The starting design was a 123-residue nanobody set against the helices and a neighboring strand of an ABM domain-containing protein from Bacillaceae.

Target sequence: MIRVVAKGRLKPGVRVEDYVILAKELVAETRKEKGCLSYALHEEINDPAILTMIEEWVNEEALEQHNQSVHVLKIVPELRKLRESIEVNIYREVN

Starting nanobody: ELQLVESGGGLVQAGGSLTVSCAASGFPIHGFYLGWSRQAPGKERELVAAITIFGRTNYADTVKGRFTISRDNAKNTLYLQMNSLKPEDTAMYYCAANEVIGPIMRLSDYAYWGQGTQVTVSG

A model of the two together, with the target as the first chain:
Amino acid sequence: MIRVVAKGRLKPGVRVEDYVILAKELVAETRKEKGCLSYALHEEINDPAILTMIEEWVNEEALEQHNQSVHVLKIVPELRKLRESIEVNIYREVN
Amino acid sequence: ELQLVESGGGLVQAGGSLTVSCAASGFPIHGFYLGWSRQAPGKERELVAAITIFGRTNYADTVKGRFTISRDNAKNTLYLQMNSLKPEDTAMYYCAANEVIGPIMRLSDYAYWGQGTQVTVSG
């Protein structure tokens, strides 16, 4: 099981709803993937410019397949235009 | 702002070795797919090596067994170790990054590029 936290900061002047529309389409398509256990957009409670995708995947292969999917290749470039930065951290549970 | 800066190029004799580096700023590289491309004079840019977010590597057939891509996440730096260099390896070398990737060895999959570092291999 792999957990991903993709923390994005919007460019100054970008409307949050423009980002959310695109991100929700990505969420809807991603949740159809077999290896997707969870995929949901989150907002930072104290900073409305920070929008974070929190994801859970069955394994590394599932995440790699997701990153090659039609919906990722179509939508992520449009999200990138709206962000000034992104930080992606990838985790396994420590047992 | 996301930036990639290459260094370490230079003149090397055929059969020699050289390592080029790519320092990233504005993002941690461990969450990105990374690659090296090159462009020889009068030729199109070609991707020569790539590394996935999980550390899997791929190489162009022309460099397999001679080149090694690696990264140091603590230094936020990507490397290309080039051994057994040939005059045909003479090119401007560019590092590249993307947070997502299609086929790993395709140039159009990389969104961010450095300015390049020149490697010249004399025969």

All structures and outcomes here were predicted by a model, so experiments might show different effects on binding. Residues were numbered sequentially along each chain, without an antibody numbering scheme.

In the nanobody's CDR1, P28 and H30 met the target strand at E87, V88 and N89, while Y33 rested on the target's helical N67. In CDR2, I53 and F54 covered target L63 and nearby residues, and R56 formed salt bridges with target E60 and E64. In CDR3, E99 paired with target R80 and R83, V100 lay against target V72 and V76, and I101 made a backbone-to-backbone hydrogen bond with target N67. Binder N98, A111 and Y112 gathered around target R80.

The first variant, P103N in CDR3, scored far above the starting design and became the parent sequence. Neither residue held a steady contact with the target, and binder Y112 lost its hydrogen bond to target R80, so the contacts did not explain the gain. Removing proline's backbone constraint may have let the loop settle differently.

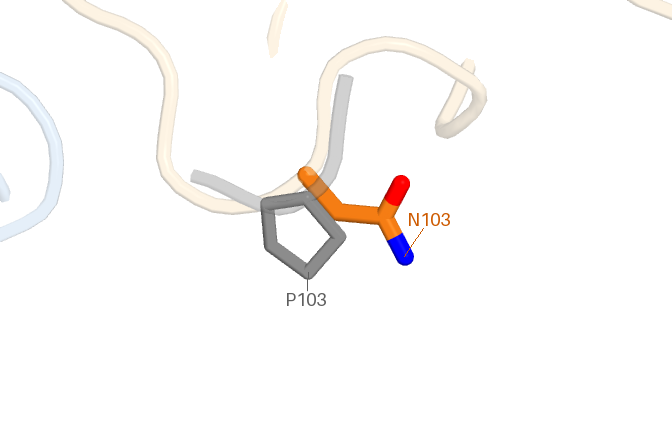
P103N is shown with the old side chain in gray and the new in orange; target residues, blue in the close-ups, were too distant to be drawn here. Here and below, any dashes link polar atoms that lie close in one sampled model; the discussion ignores those that don't recur across predictions.

With T52K in CDR2, the design came out ahead in the prediction, and the substitution was carried forward. Lysine, like threonine, only grazed target E64. A positive charge near that acidic side chain may have helped, although no salt bridge appeared.

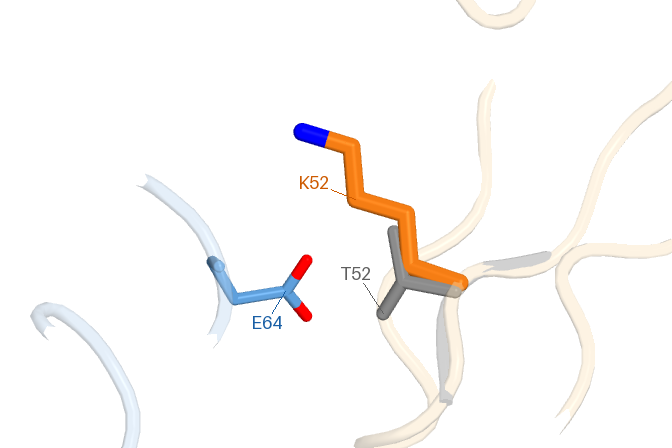
T52K is shown beside target E64.

V100P in CDR3 was far inferior to the parent sequence by the score. Valine had packed against target V72, L73 and V76, whereas proline left that hydrophobic patch and made a backbone hydrogen bond to target N67. Binder F27 gained contacts along the target strand, but Y33 lost its hold on target E64 and its hydrogen bond to N67. In this sequence, the losses apparently outweighed the gains.

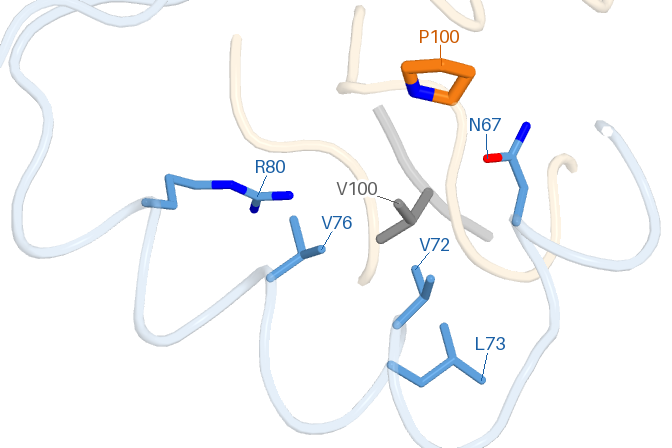
V100P is shown with target N67, V72, L73, V76 and R80.

V100F, at the same position, scored far below the parent sequence. The ring kept valine's partners and also reached target N67, P77 and R80. Wider contact was therefore no guarantee of a better design, perhaps because the bulky ring fitted awkwardly between loop and helix.

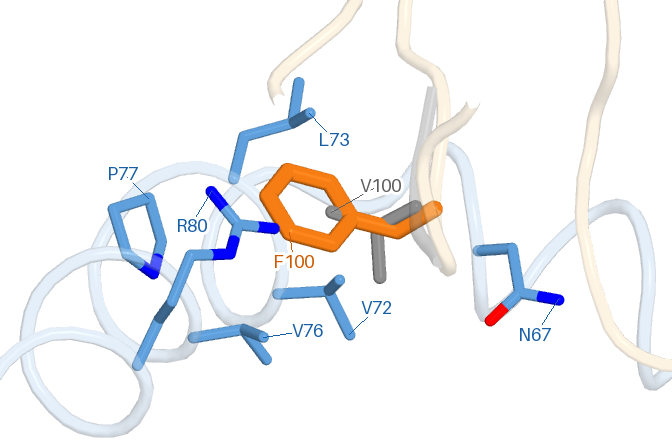
V100F is shown among target N67, V72, L73, V76, P77 and R80.

A111Y, further along CDR3, came out about level and was not adopted. Tyrosine lay against target R80 as alanine had, while neighboring binder Y112 lost its packing there. The larger residue seemed only to exchange one contact for another.

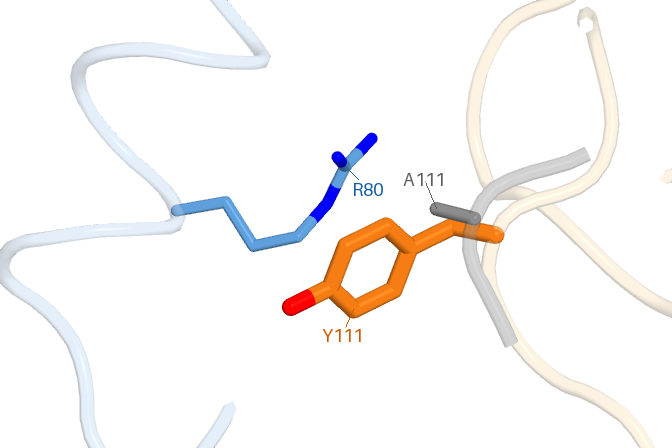
A111Y is shown next to target R80.

The CDR3 substitution I101R fell far behind in the prediction. Isoleucine had bonded to target N67 through its backbone, and with arginine the nanobody could not be placed reliably. Since arginine has the same backbone groups, its long, charged side chain was the likely difficulty.

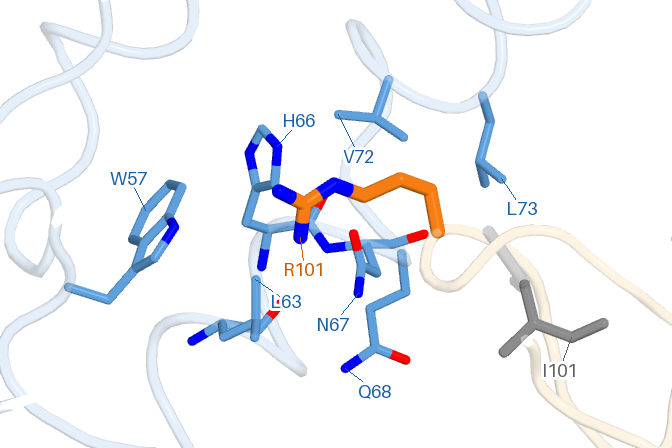
I101R is laid onto the earlier design's pose, with target W57, L63, H66, N67, Q68, V72 and L73.

E99S, also in CDR3, scored far below the parent sequence. Glutamate had rested on target V76 and formed salt bridges with R80 and R83, while the serine variant had no dependable binding pose. A short, neutral side chain presumably could not replace the attraction to those arginines.

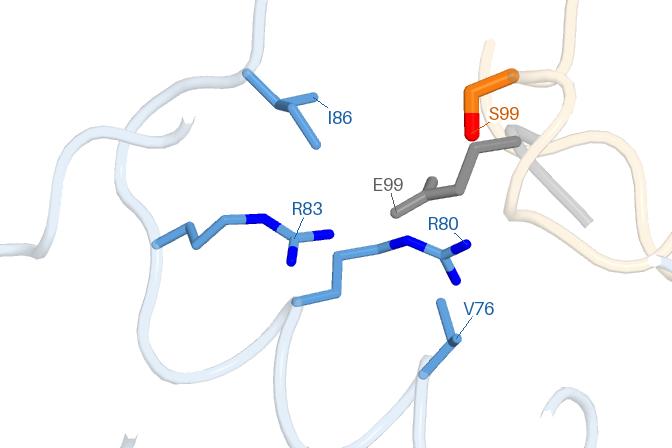
E99S is shown with target V76, R80, R83 and I86.

G31N+K52G+F54V+N98H, spanning all three CDRs, was far inferior by the score. In the parent sequence, F54 had packed against target E60, L63, E64 and I90, and N98 had hydrogen-bonded to target R80. G31 had only brushed target V88 and I90, as K52 had target E64. The variant's placement was uncertain, and no single substitution could be blamed.

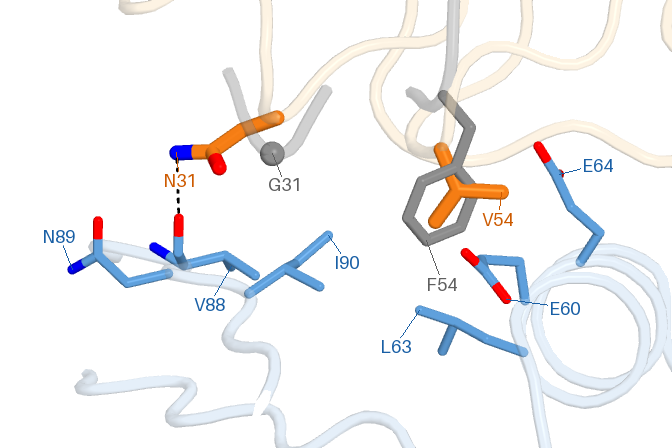
F54V and G31N are shown with target E60, L63, E64, V88, N89 and I90.

E99T came out far behind the parent sequence. As with serine, no trustworthy pose emerged. Threonine's extra methyl group did not make up for glutamate, which suggested that this position needed the reach, the negative charge or both to engage the target's arginines.

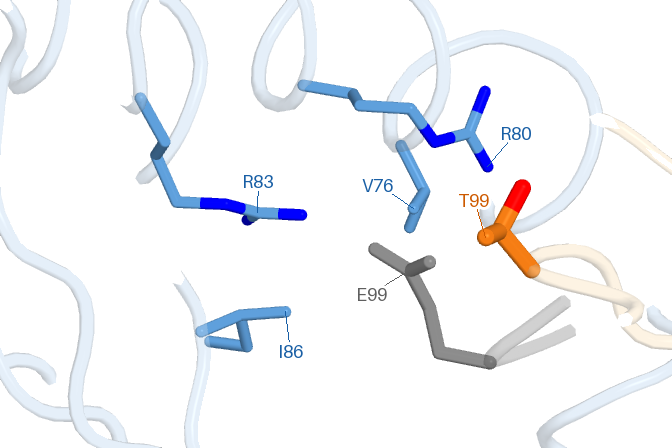
E99T is laid onto the earlier design's pose, near target V76, R80, R83 and I86.

The CDR3 combination V100Y+I101F+I104G+A111E scored far below the parent sequence. The loop's contacts shifted by one residue: Y100 turned to target N67 and V88, F101 took over the patch around target V72 and V76, and G102 inherited the backbone bond to target N67. E111 added a salt bridge to target R80, and position 104 remained without a steady contact. Binder Y33 lost target E64 and binder E99 lost target V76, but the cost could not be assigned to one substitution.

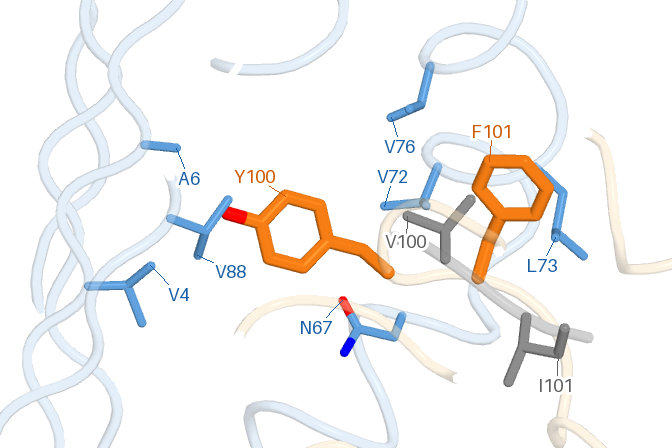
V100Y and I101F are shown with target V4, A6, N67, V72, L73, V76 and V88.

By the score, A111I was inferior to the parent sequence. Isoleucine kept alanine's contact with target R80, while binder Y112 lost its own. The same loss had carried no clear cost with tyrosine at 111, so isoleucine's branched shape may have mattered more.

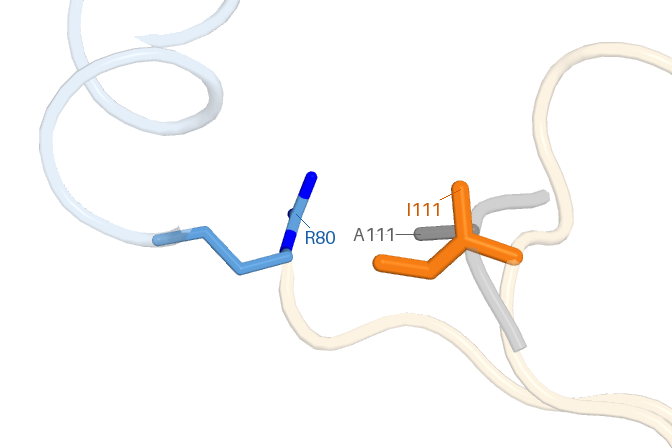
A111I is shown against target R80.

G102T in CDR3 came out far behind in the prediction. Both residues only skimmed target Q68 and L73. Farther away, binder H30 lost its hydrogen bond to target N89, and P28 gained a contact with target V88. Glycine can adopt backbone angles that threonine resists, so a distorted loop was a plausible cause.

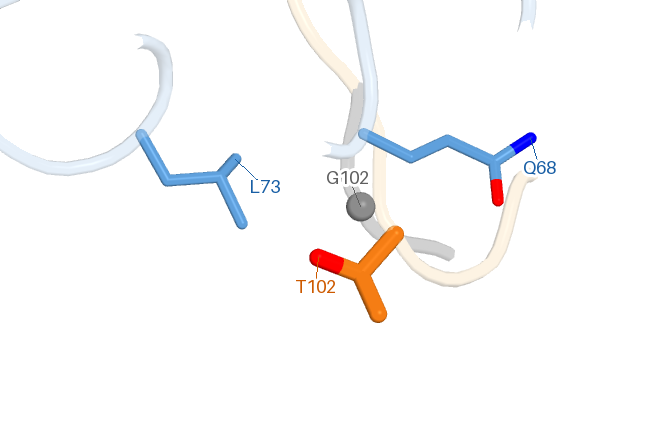
G102T is shown with target Q68 and L73.

K52D+R56K+V100P+I104G was superior by the score and became the new parent sequence. P100 gave up valine's packing and made only light contact with target N67, V72 and V88, while binder I101 moved onto target V72. Binder F27 gained target S85 and I86, although Y33 lost its contacts with target E64 and its packing on N67. K56 just reached target E64, where R56 had by then held no steady contact, and position 104 still had none. D52 put a negative charge near target E64, normally an unfavorable arrangement. Because V100P alone had scored so poorly, its effect appeared to depend on its companions, possibly on the flexibility of G104.

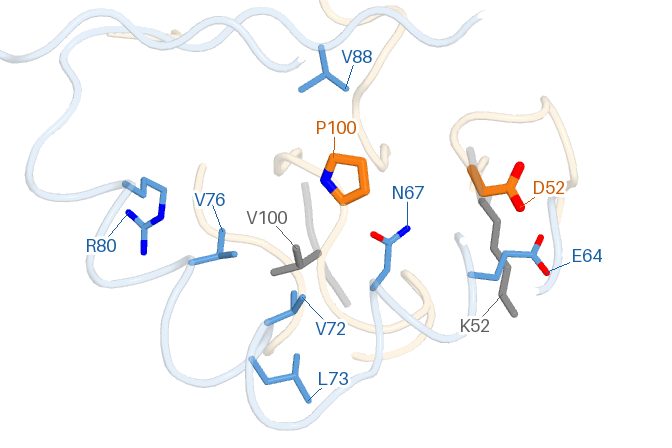
V100P and K52D are shown with target E64, N67, V72, L73, V76, R80 and V88.

Y33T in CDR1 scored below this parent sequence. Tyrosine had hydrogen-bonded to target N67, whereas threonine found no lasting partner, probably because it was too short. Binder F54 gained target L63, but F27 lost target S85 and I86, and I101 lost target P77.

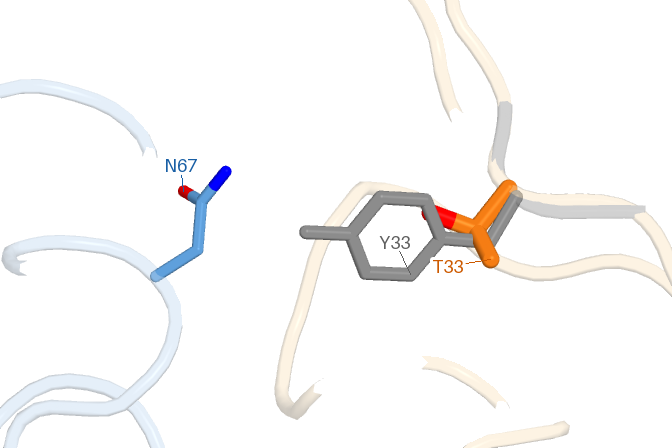
Y33T is shown beside target N67.

F32Y, one position earlier, came out behind in the prediction. Phenylalanine's packing against target I86 gave way to a hydrogen bond with that residue's backbone. Binder N98 and E99 gained interactions with target R80, while F27 lost target S85 and I86 and E99 lost target V76. Nonpolar packing seemed to suit this part of the strand better than an added hydroxyl group.

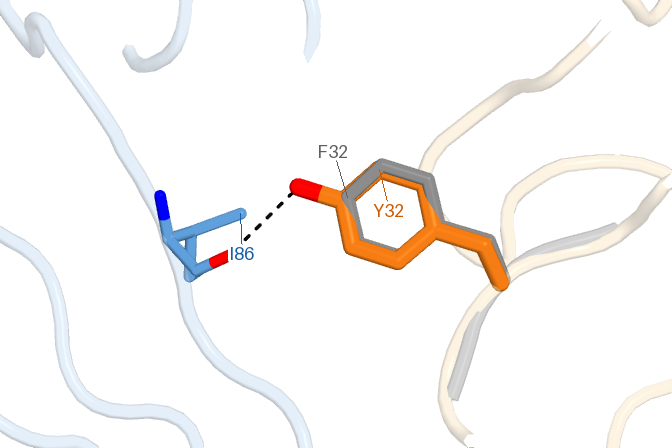
F32Y is shown with target I86.

The CDR1 variant P28Y was inferior by the score. Both residues packed against target E87, so the contact changes lay elsewhere. Binder F54 gained target L63, and N98 and E99 engaged target R80, but A111 left that arginine and F27 again lost target S85 and I86. Proline's rigidity may have helped hold its neighbor against the strand.

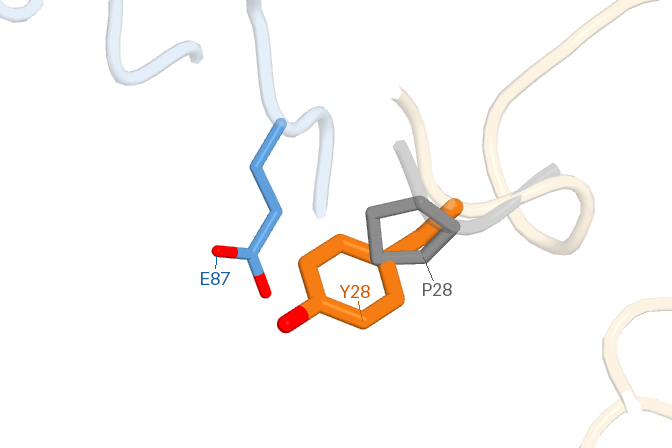
P28Y is shown next to target E87.

Y33S scored far below the parent sequence. Like threonine, serine lost the hydrogen bond to target N67 and made no stable contact. Binder F54 gained target L63, but F27 lost target S85 and I86, and this time F32 also lost I86. That broader loosening of CDR1 might explain the larger drop.

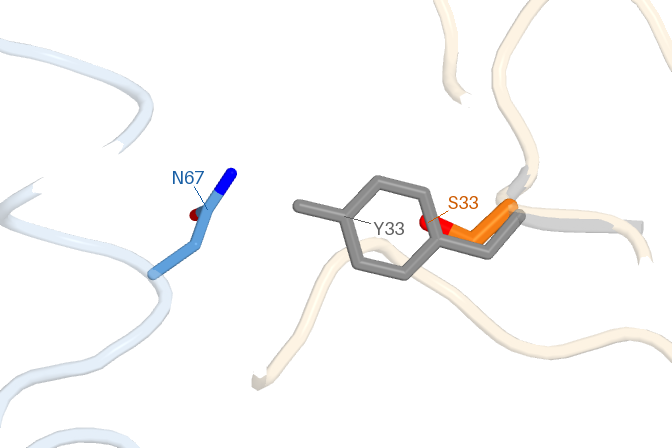
Y33S is shown with target N67.

P100V, which restored the starting residue, came out far behind in the prediction. Valine returned to target V72 and V76, while binder I101 lost V72 and F27 lost target S85 and I86. New contacts with target L63 and R80 evidently did not compensate. This single reversal showed that the preference at position 100 had flipped with the surrounding sequence, perhaps because proline now left room for I101 on the hydrophobic patch.

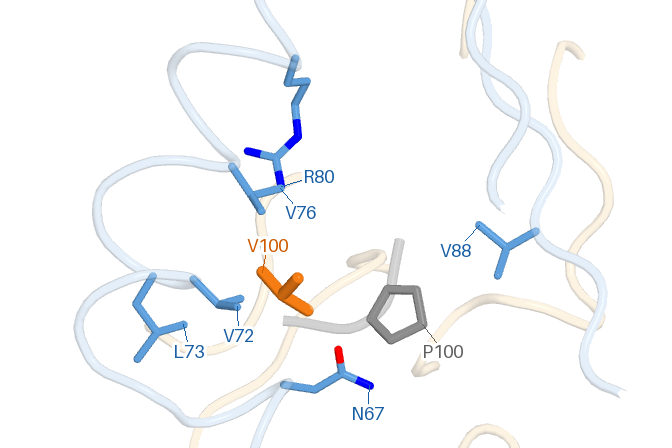
P100V is shown with target N67, V72, L73, V76, R80 and V88.

The best design overall carried T52D+R56K+V100P+P103N+I104G relative to the start. It scored far above the starting design, and its interface was predicted with confidence.

Final nanobody: ELQLVESGGGLVQAGGSLTVSCAASGFPIHGFYLGWSRQAPGKERELVAAIDIFGKTNYADTVKGRFTISRDNAKNTLYLQMNSLKPEDTAMYYCAANEPIGNGMRLSDYAYWGQGTQVTVSG

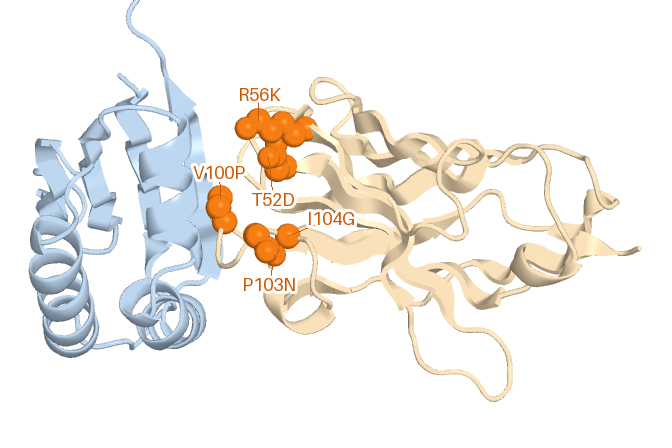
The whole final complex is shown with the target in pale blue, the binder in pale orange and the side chains that differ from the start as orange spheres.

Taken together, the predictions favored a binder that covered both the target's strand and its helices. Along the strand, this meant nonpolar rings at binder F27, P28 and F32 against target E84 to E87, with H30 hydrogen-bonding to target N89 and I53 resting on target I90. On the helices, it meant a long hydrogen-bonding side chain at binder Y33 for target N67, an aromatic F54 against target E60 and E64, and a hydrophobic I101 on target V72, V76 and P77. Binder G102 supplied the backbone bond to target N67, and N103 lay against target Q68. The target's basic patch was served by an acidic E99 paired with target R83, with binder A111 and Y112 against target R80.

The predictions disfavored small polar residues at binder positions 33 and 99, tyrosine at 28 or 32, arginine at 101, threonine at 102 and isoleucine at 111. Position 100 had to be chosen in context: valine was preferred to proline or phenylalanine in the earlier parent sequence, whereas proline was preferred to valine alongside D52, K56 and G104.